Engineer: The target is a bacterial PqqD family protein, with this sequence: MARPPANLLERVPRPRVEHFIQPETGRVTLKVPRFENRLLRRLFGWLNRSPTVDFRLDEIGSFVWLRMDGARTVGRISEETRAHFGQRVEPAYERVGLFCRNLLRDGLIRLDGSEPAR

The starting binder is a nanobody, numbered sequentially along its chain rather than by an antibody scheme: QVQLQESGGGLVQPGGSLRLSCAASGLISSITEMGWFRQAPGKEREFVAMINPIFGSTDYADSVKGRFTISRDNGKNTVYLQMDSLKPEDTAVYYCAASSEIGFLYYDAKAYDSWGQGTQVTVSS

Predicted complex (target, then binder):
């Protein structure tokens, strides 16, 4: 597994889609729009058809997602993930970095280019 | 429950091609990710490729990138692995896998909750 570039670890992820949390498990489900076209999304809603598809994240993915708050860097999220899950997520920086890149690739998050103000 | 059945394995010369198929049945609406793994004799099962059927996004092990292509049919019932430029090192039993979740560790076999029986691919001169 490739080590994430250092500048990725300084980026700040934030969600681009809505989510809900299963109360009993803490698992995150992402609500991903079916269509990029706004008119099609409105039509599906008007016809009482779901305009979104649900994607459930696993336990570790849920933990990571919930820390994508527009304030934590990828590096900080990686450290918190390591602290919480221990060896299950080692090497934590590489794995959180990969997860973030995949979410970015799929349009589920965006990365801000600067550290948040202190 | 999801059932997975692989097909398309066989014997091929180095440089040749094969196309594996994985047909899903049962509770297929629960499938979020599908992948291919392989296991050579004496080795651990290793990640080959993954697809998210809704996004169409894919990922590949470095050892097969550029040579293998994962794809799906429109109904997401069948996933394919097109294997080109085959090498003797690609000889293995290939397994189809599916998950009901987006896995943090999708390259790890433990992230998948449904598995096929496997299909043998042999690359030899």
């Amino acid at each position: 597994m490739a080590r994430p570039p250092a500048n990725l670890l300084e980026r700040v992820p934030r969600p681009r889609v809505e989510h809900f949390i299963q109360p009993e498990t803490g698992r995150v489900t992402l609500k991903v729009p079916r269509f990029e076209n706004r008119l099609l999304r409105r039509l599906f809603g008007w016809l009482n058809r779901s305009p979104t598809v649900d994607f459930r994240l696993d336990e570790i993915g849920s933990f990571v997602w919930l820390r994508m708050d527009g304030a934590r860097t990828v590096g900080r999220i990686s450290e918190e993930t390591r602290a919480h899950f221990g060896q299950r997520v080692e090497p934590a920086y590489e794995r959180v970095g990969l997860f973030c890149r995949n979410l970015l690739r799929d349009g589920l998050i965006r990365l801000d280019g600067s550290e948040p103000a202190r | 429950q999801v059932q997975l059945q692989e097909s398309g394995g066989g014997l091929v010369q180095p440089g040749g091609s094969l196309r594996l198929s994985c047909a899903a049945s049962g509770l297929i609406s629960s499938i979020t990710e599908m992948g291919w793994f392989r296991q050579a004799p004496g080795k651990e099962r290793e990640f080959v490729a993954m697809i998210n059927p809704i996004f169409g996004s894919t990922d590949y092990a470095d050892s097969v990138k550029g040579r293998f292509t994962i794809s799906r049919d429109n109904g997401k019932n069948t996933v394919y692995l097109q294997m080109d430029s085959l090498k003797p090192e690609d000889t293995a039993v290939y397994y189809c896998a599916a998950s009901s979740e987006i896995g943090f560790l999708y390259y790890d076999a433990k992230a998948y909750d449904s598995w096929g029986q496997g299909t043998q691919v042999t690359v030899s001169s």

How does it sit?

Analyst: All structures and binding effects here are computed, not measured. Binder T32 in CDR1 and I54 and F55 in CDR2 gather around the target's F55, while binder S57 and T58 hydrogen-bond to target D106 and R105. In CDR3, E101 forms a salt bridge with target R27, and I102 pairs backbones with target R56 and D58. Binder F104 lies among target I60, G61, V64, R95, V96 and F99, with binder L105, Y106 and Y107 along the helix bearing R95.

Engineer: Each variant is compared with the parent, the best design so far. What do I102→N and Y106→H do in CDR3?

Analyst: Predicted affinity is about unchanged, so the parent stays. The asparagine keeps the backbone pairing but loses target L57. The histidine gives up tyrosine's packing on target L98 and hydrogen bond to target N102. A new backbone bond from binder S100 to target R56 may partly compensate.

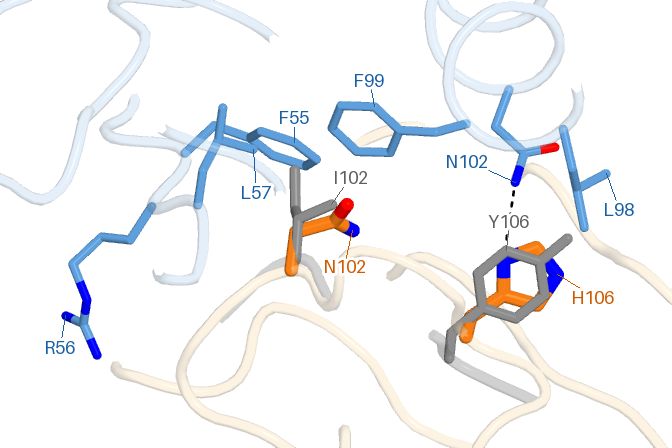
I102→N and Y106→H near target F55, L57, L98 and N102, with old side chains gray, new ones orange and target residues blue. Each close-up shows one of several predicted models, with close polar atoms joined by dashes; the text counts only contacts that most of the models share.

Engineer: And I54→M with S57→D in CDR2?

Analyst: Predicted affinity holds level, and neither is kept. Methionine rests on target F55 as isoleucine does. Aspartate trades serine's hydrogen bond to target D106 for a salt bridge with target R105, but sits near D106's negative charge, so attraction and repulsion may cancel.

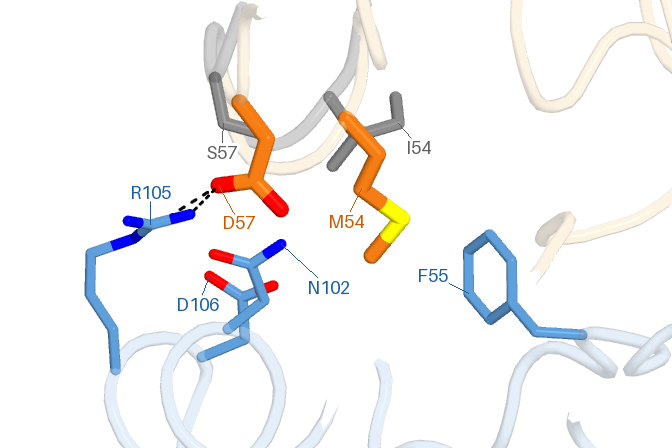
S57→D and I54→M near target F55, R105 and D106, with the old binder laid onto the new pose.

Engineer: What about S100→T and Y107→F in CDR3?

Analyst: There is no real change in predicted affinity, and the parent remains. Threonine, like serine, only grazes target R56. Phenylalanine loses tyrosine's hydrogen bond to target R95 and its packing on M1, R95 and L98, suggesting those contacts contribute little.

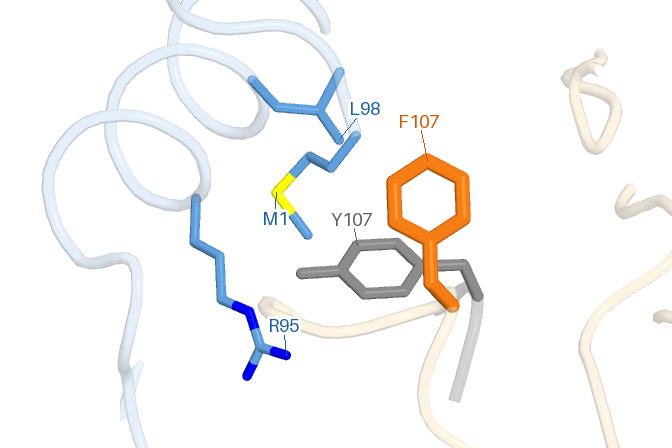
Y107→F beside target M1, R95 and L98.

Engineer: How do T32→R in CDR1 and N52→I in CDR2 fare?

Analyst: Predicted affinity increases, making this the new parent. Arginine keeps the contact with target F55 and reaches the backbone of target D54 with a hydrogen bond. Isoleucine packs against that same F55 ring, where asparagine has no stable contact. Either or both could be responsible.

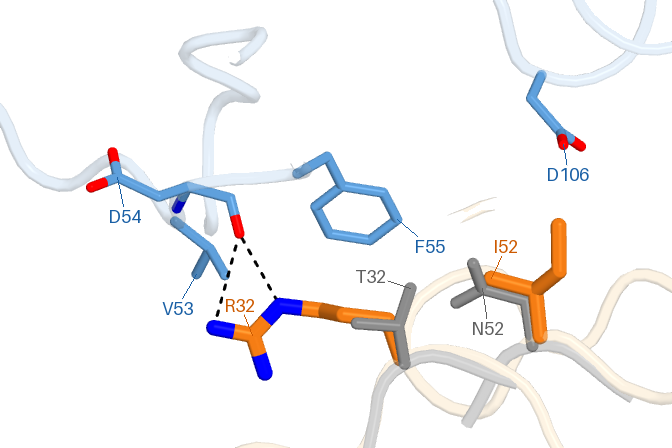
T32→R and N52→I around target D54 and F55.

Engineer: Suppose those positions change again, R32→K and I52→V?

Analyst: Predicted affinity decreases, so arginine and isoleucine stay. Lysine still lies against target F55 but lacks the bond to target D54, and the shorter valine hardly reaches the ring. Even conservative substitutions can undo contacts that depend on reach and geometry.

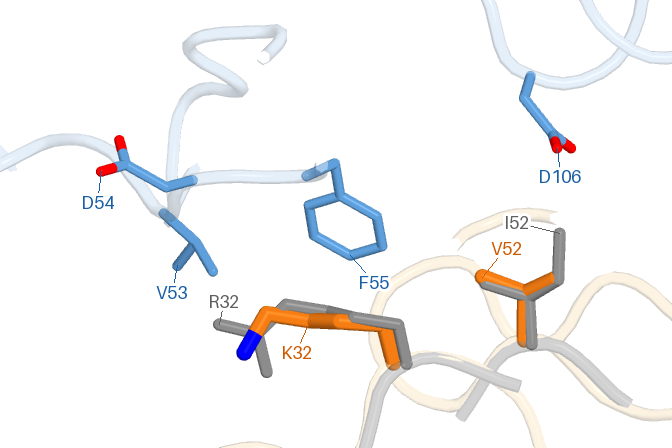
R32→K and I52→V around target D54 and F55.

Engineer: What happens with S57→G in CDR2 and F104→G in CDR3?

Analyst: Predicted affinity decreases sharply, and the variant is dropped. It has no reliable pose, so its contacts cannot be read. Glycine removes both the hydroxyl that bonds to target D106 and the ring seated among target I60, V64, V96 and F99. Emptying that pocket is probably the greater loss, though the substitutions are not separated.

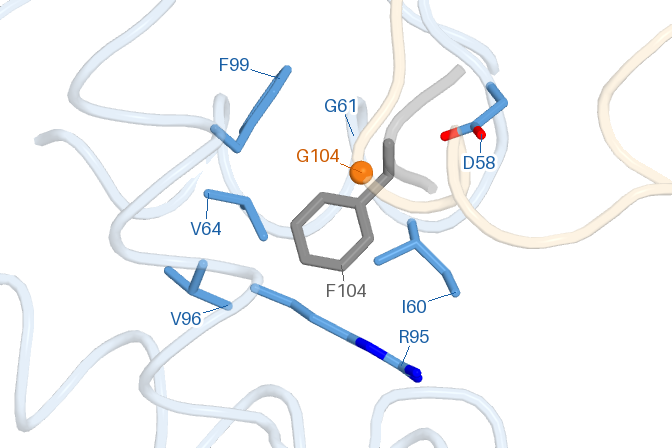
F104→G amid target I60, G61, V64, R95, V96 and F99.

Engineer: And I102→L with Y107→Q in CDR3?

Analyst: This variant increases predicted affinity and becomes the parent. Leucine preserves the packing on target F55 and L57 and the backbone pairing. Glutamine abandons tyrosine's contacts with target R95 and L98, just brushing M1. Binder S100 gains a hydrogen bond to target R56, but the contacts do not clearly explain the gain.

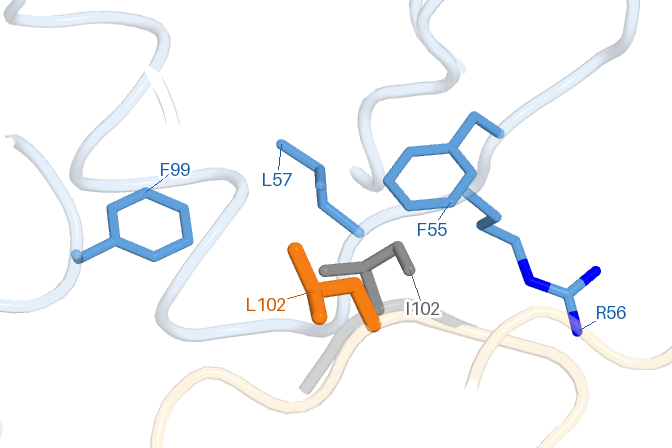
I102→L beside target F55, R56, L57 and F99.

Engineer: What of D59→I in CDR2 and L105→M in CDR3?

Analyst: Predicted affinity decreases, and both are discarded. Isoleucine skims target N102 and R105, where aspartate has no lasting contact, and methionine adds target I60 to leucine's packing on R95. However, binder Y106 loses target L98 and N102, and binder S100 loses its bond to target R56. The cost may lie in disturbing the rest of CDR3.

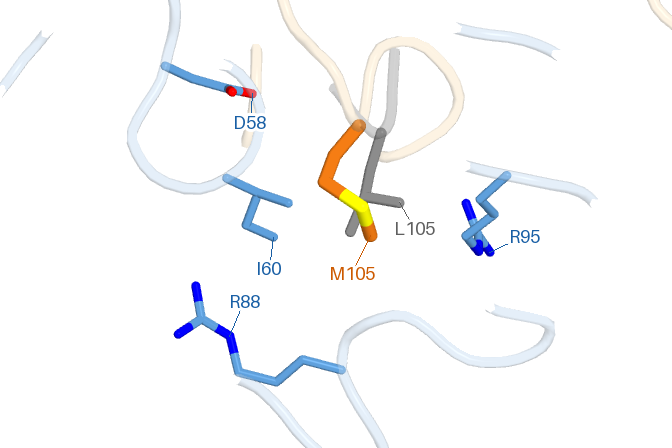
L105→M near target I60, R88 and R95.

Engineer: How about I52→S and F55→L in CDR2?

Analyst: The pair decreases predicted affinity, leaving the parent in place. Small, polar serine largely lets go of target F55. Leucine keeps target F55 and D106 but misses V32 and L108, which phenylalanine reaches. Some CDR3 contacts also fade, so the blame is hard to place.

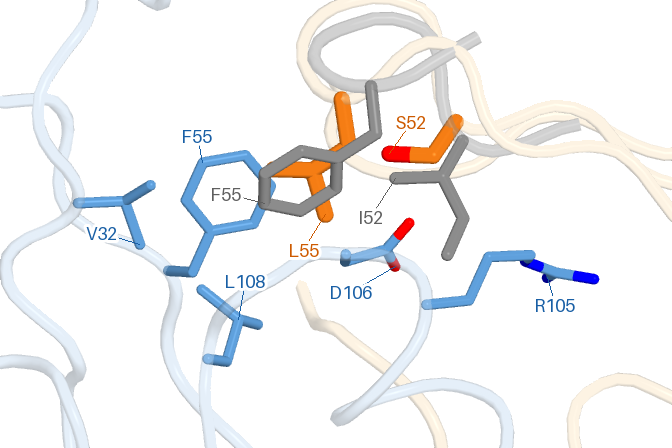
F55→L and I52→S near target V32, F55, D106 and L108.

Engineer: And F55→L paired with G103→L in CDR3?

Analyst: Predicted affinity increases, and both enter the parent. Binder L55 again forgoes target V32 and L108, while binder L103, like the glycine, scarcely meets target D58. The contacts leave the gain unexplained. The comparison hints that I52→S is the previous variant's liability, although G103→L could be offsetting a cost of F55→L.

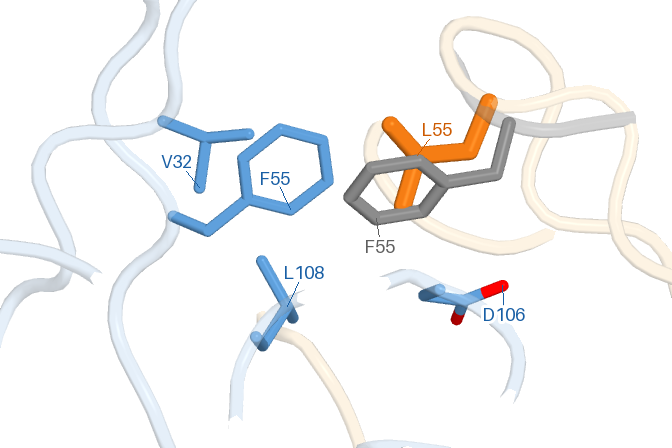
F55→L beside target V32, F55, D106 and L108.

Engineer: What comes of R32→K in CDR1 with L102→F in CDR3?

Analyst: A large decrease in predicted affinity rules it out. Lysine loses both the bond to target D54 and the packing on target F55. Phenylalanine keeps leucine's contacts and adds target F99 and L103, yet more contact need not mean better fit. The ring may crowd the site, though lysine also appears in an earlier losing variant.

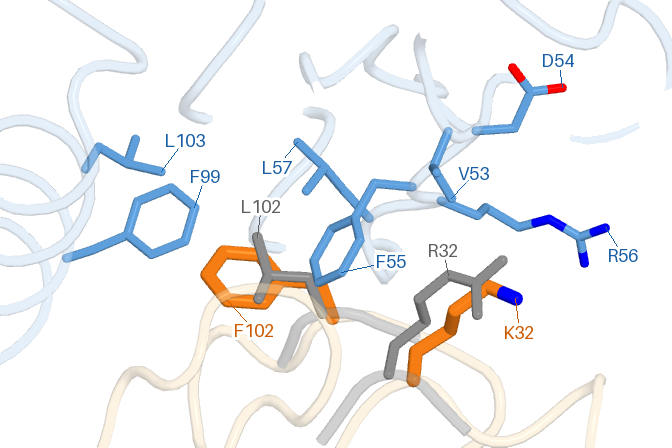
L102→F and R32→K near target D54, F55, L57, F99 and L103.

Engineer: Then R32→Q in CDR1 with L55→M in CDR2?

Analyst: Predicted affinity stays about the same, as does the parent. Glutamine still packs on target F55 and hydrogen-bonds to the backbone of R56 instead of D54. Methionine matches leucine's contacts with target F55 and D106. Bonding to this strand may matter more than a positive charge at binder position 32.

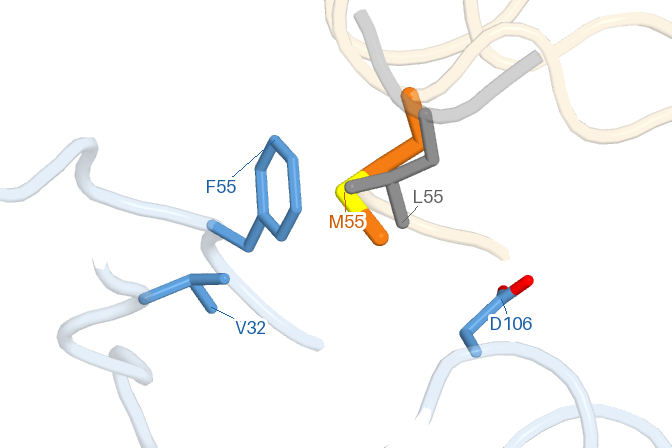
L55→M beside target V32, F55 and D106.

Engineer: What about L55→Q in CDR2 and F104→E in CDR3?

Analyst: Predicted affinity decreases steeply, so neither is retained, and no trustworthy pose emerges. Glutamine replaces a nonpolar contact with target F55 and D106. Glutamate would put a charge in the largely hydrophobic pocket that binder F104 fills, and shedding its water there is plausibly the main penalty.

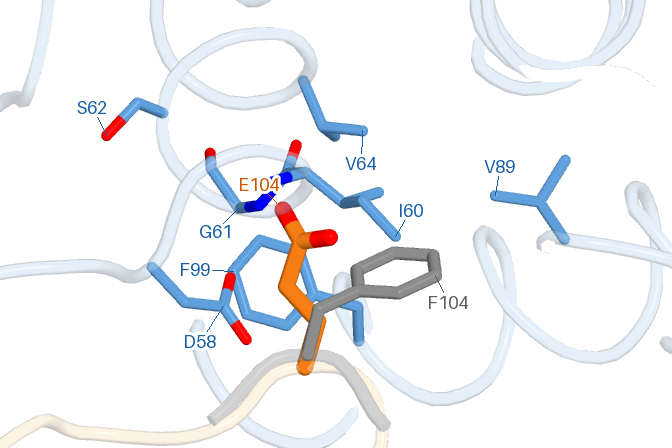
F104→E near target D58, I60, V64 and F99, with the variant laid onto the earlier design's pose.

Engineer: And L55→Y in CDR2 with L105→I in CDR3?

Analyst: These leave predicted affinity essentially unchanged and are not adopted. Tyrosine exchanges target F55 and D106 for packing on V32 and a hydrogen bond to the backbone of P33. Isoleucine keeps target R95 but loses I60. Both binder positions seem to allow some variety.

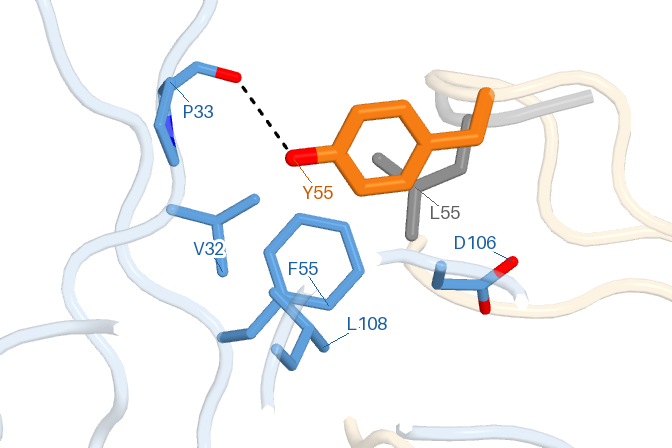
L55→Y near target V32, P33, F55 and D106.

Engineer: How do S57→Y in CDR2 and Y106→F in CDR3 compare?

Analyst: Predicted affinity decreases, and the parent stands. The new tyrosine lies against target R105 and D106 without serine's hydrogen bond to D106. Phenylalanine keeps target L98 but has no hydroxyl for target N102. Losing those bonds together may explain it, though each disappears in an earlier variant without a net cost.

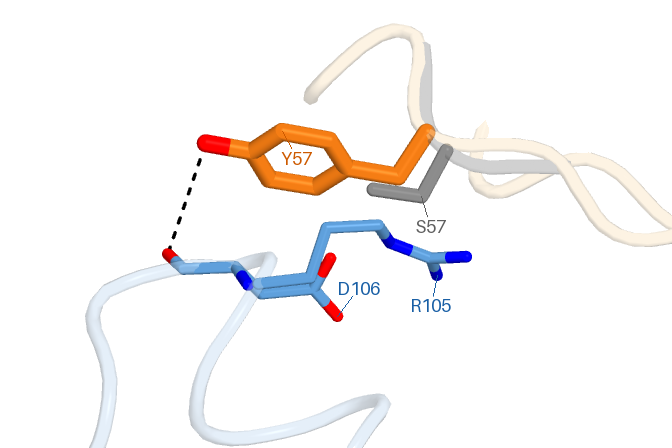
S57→Y beside target R105 and D106.

Engineer: What follows from F104→M and Y106→Q in CDR3?

Analyst: A decrease in predicted affinity, so both are set aside. Methionine retains the backbone bond to target D58 and most of the pocket, but no longer reaches V64. Glutamine preserves the bond to target N102 while losing L98. Flexible chains probably fill these spaces less well than the rings.

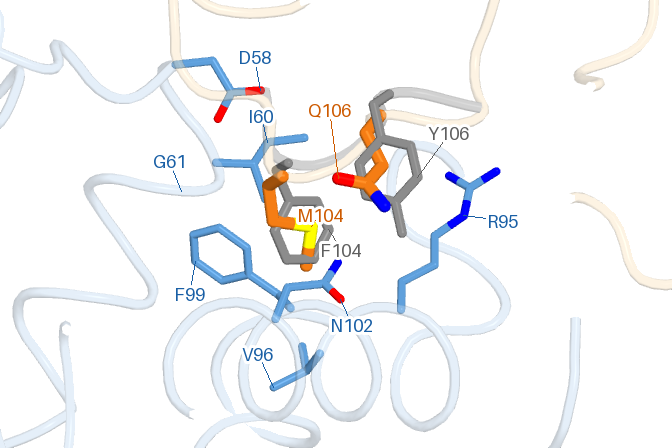
F104→M and Y106→Q near target D58, I60, V96, F99 and N102.

Engineer: And T58→A in CDR2 with L105→H in CDR3?

Analyst: Predicted affinity barely moves, and the parent is kept. The bond to target R105 comes from the binder's backbone, so alanine preserves it. Histidine keeps leucine's packing on target I60 and R95 and adds hydrogen bonds to R95 and the backbone of R88. These may merely repay the cost of displacing water.

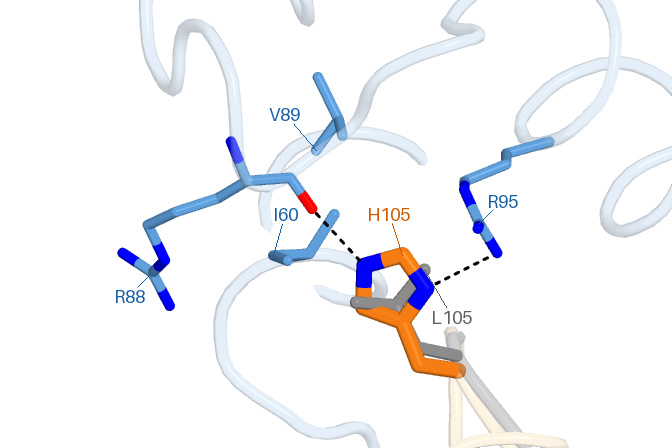
L105→H among target I60, R88, V89 and R95.

Engineer: What do R32→Y in CDR1 and F104→I in CDR3 do?

Analyst: Predicted affinity decreases by a wide margin, and the variant is rejected. Tyrosine keeps arginine's bond to the target D54 backbone and its packing on F55. Isoleucine, like methionine, stays in the pocket but falls short of target V64. That points toward the missing phenylalanine, although tyrosine could contribute.

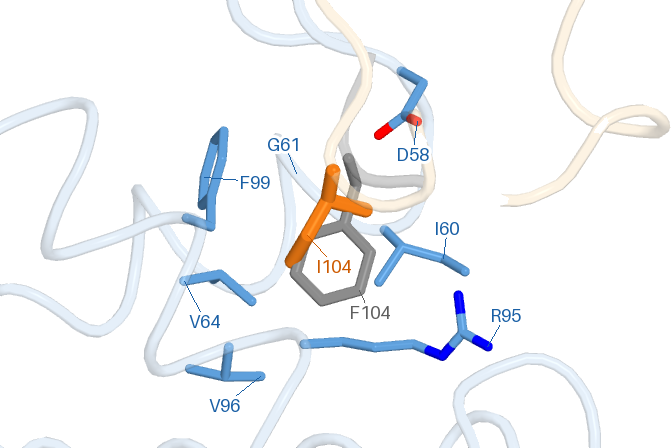
F104→I amid target I60, G61, V64, R95, V96 and F99.

Engineer: Which design is best overall?

Analyst: The one carrying T32→R, N52→I, F55→L, I102→L, G103→L and Y107→Q. It has a confidently modelled interface and far higher predicted affinity than the start. Its sequence is: QVQLQESGGGLVQPGGSLRLSCAASGLISSIREMGWFRQAPGKEREFVAMIIPILGSTDYADSVKGRFTISRDNGKNTVYLQMDSLKPEDTAVYYCAASSELLFLYQDAKAYDSWGQGTQVTVSS

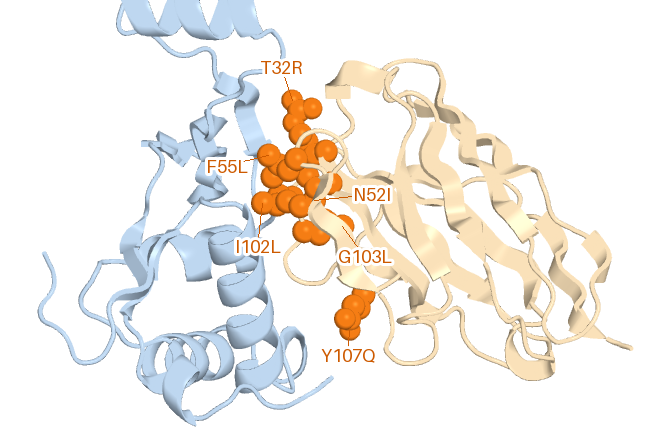
The final complex, with the target pale blue, the binder pale orange and side chains that differ from the start as orange spheres.

Engineer: What does this target want from a binder?

Analyst: The predictions favor phenylalanine at binder position 104, filling the pocket between the target's helices as far as V64. Every variant replacing it loses, though each carries another substitution too. They also favor surrounding target F55 with nonpolar side chains at binder positions 52, 54, 55 and 102, with isoleucine at 52 and leucine at 102, whose backbone pairs with target R56 and D58.

Among polar contacts, they favor a residue at binder position 32 that hydrogen-bonds to the target's strand, as arginine or glutamine does. The best design also keeps binder E101 against target R27 and R56, binder S57 against target D106, and binder Y106 spanning target L98 and N102. Binder positions 55, 58, 105 and 107 look more forgiving.

The substitutions to avoid, judging from paired changes, are lysine at binder position 32, smaller side chains at 52, possibly a ring at 102, and above all anything smaller or charged at 104.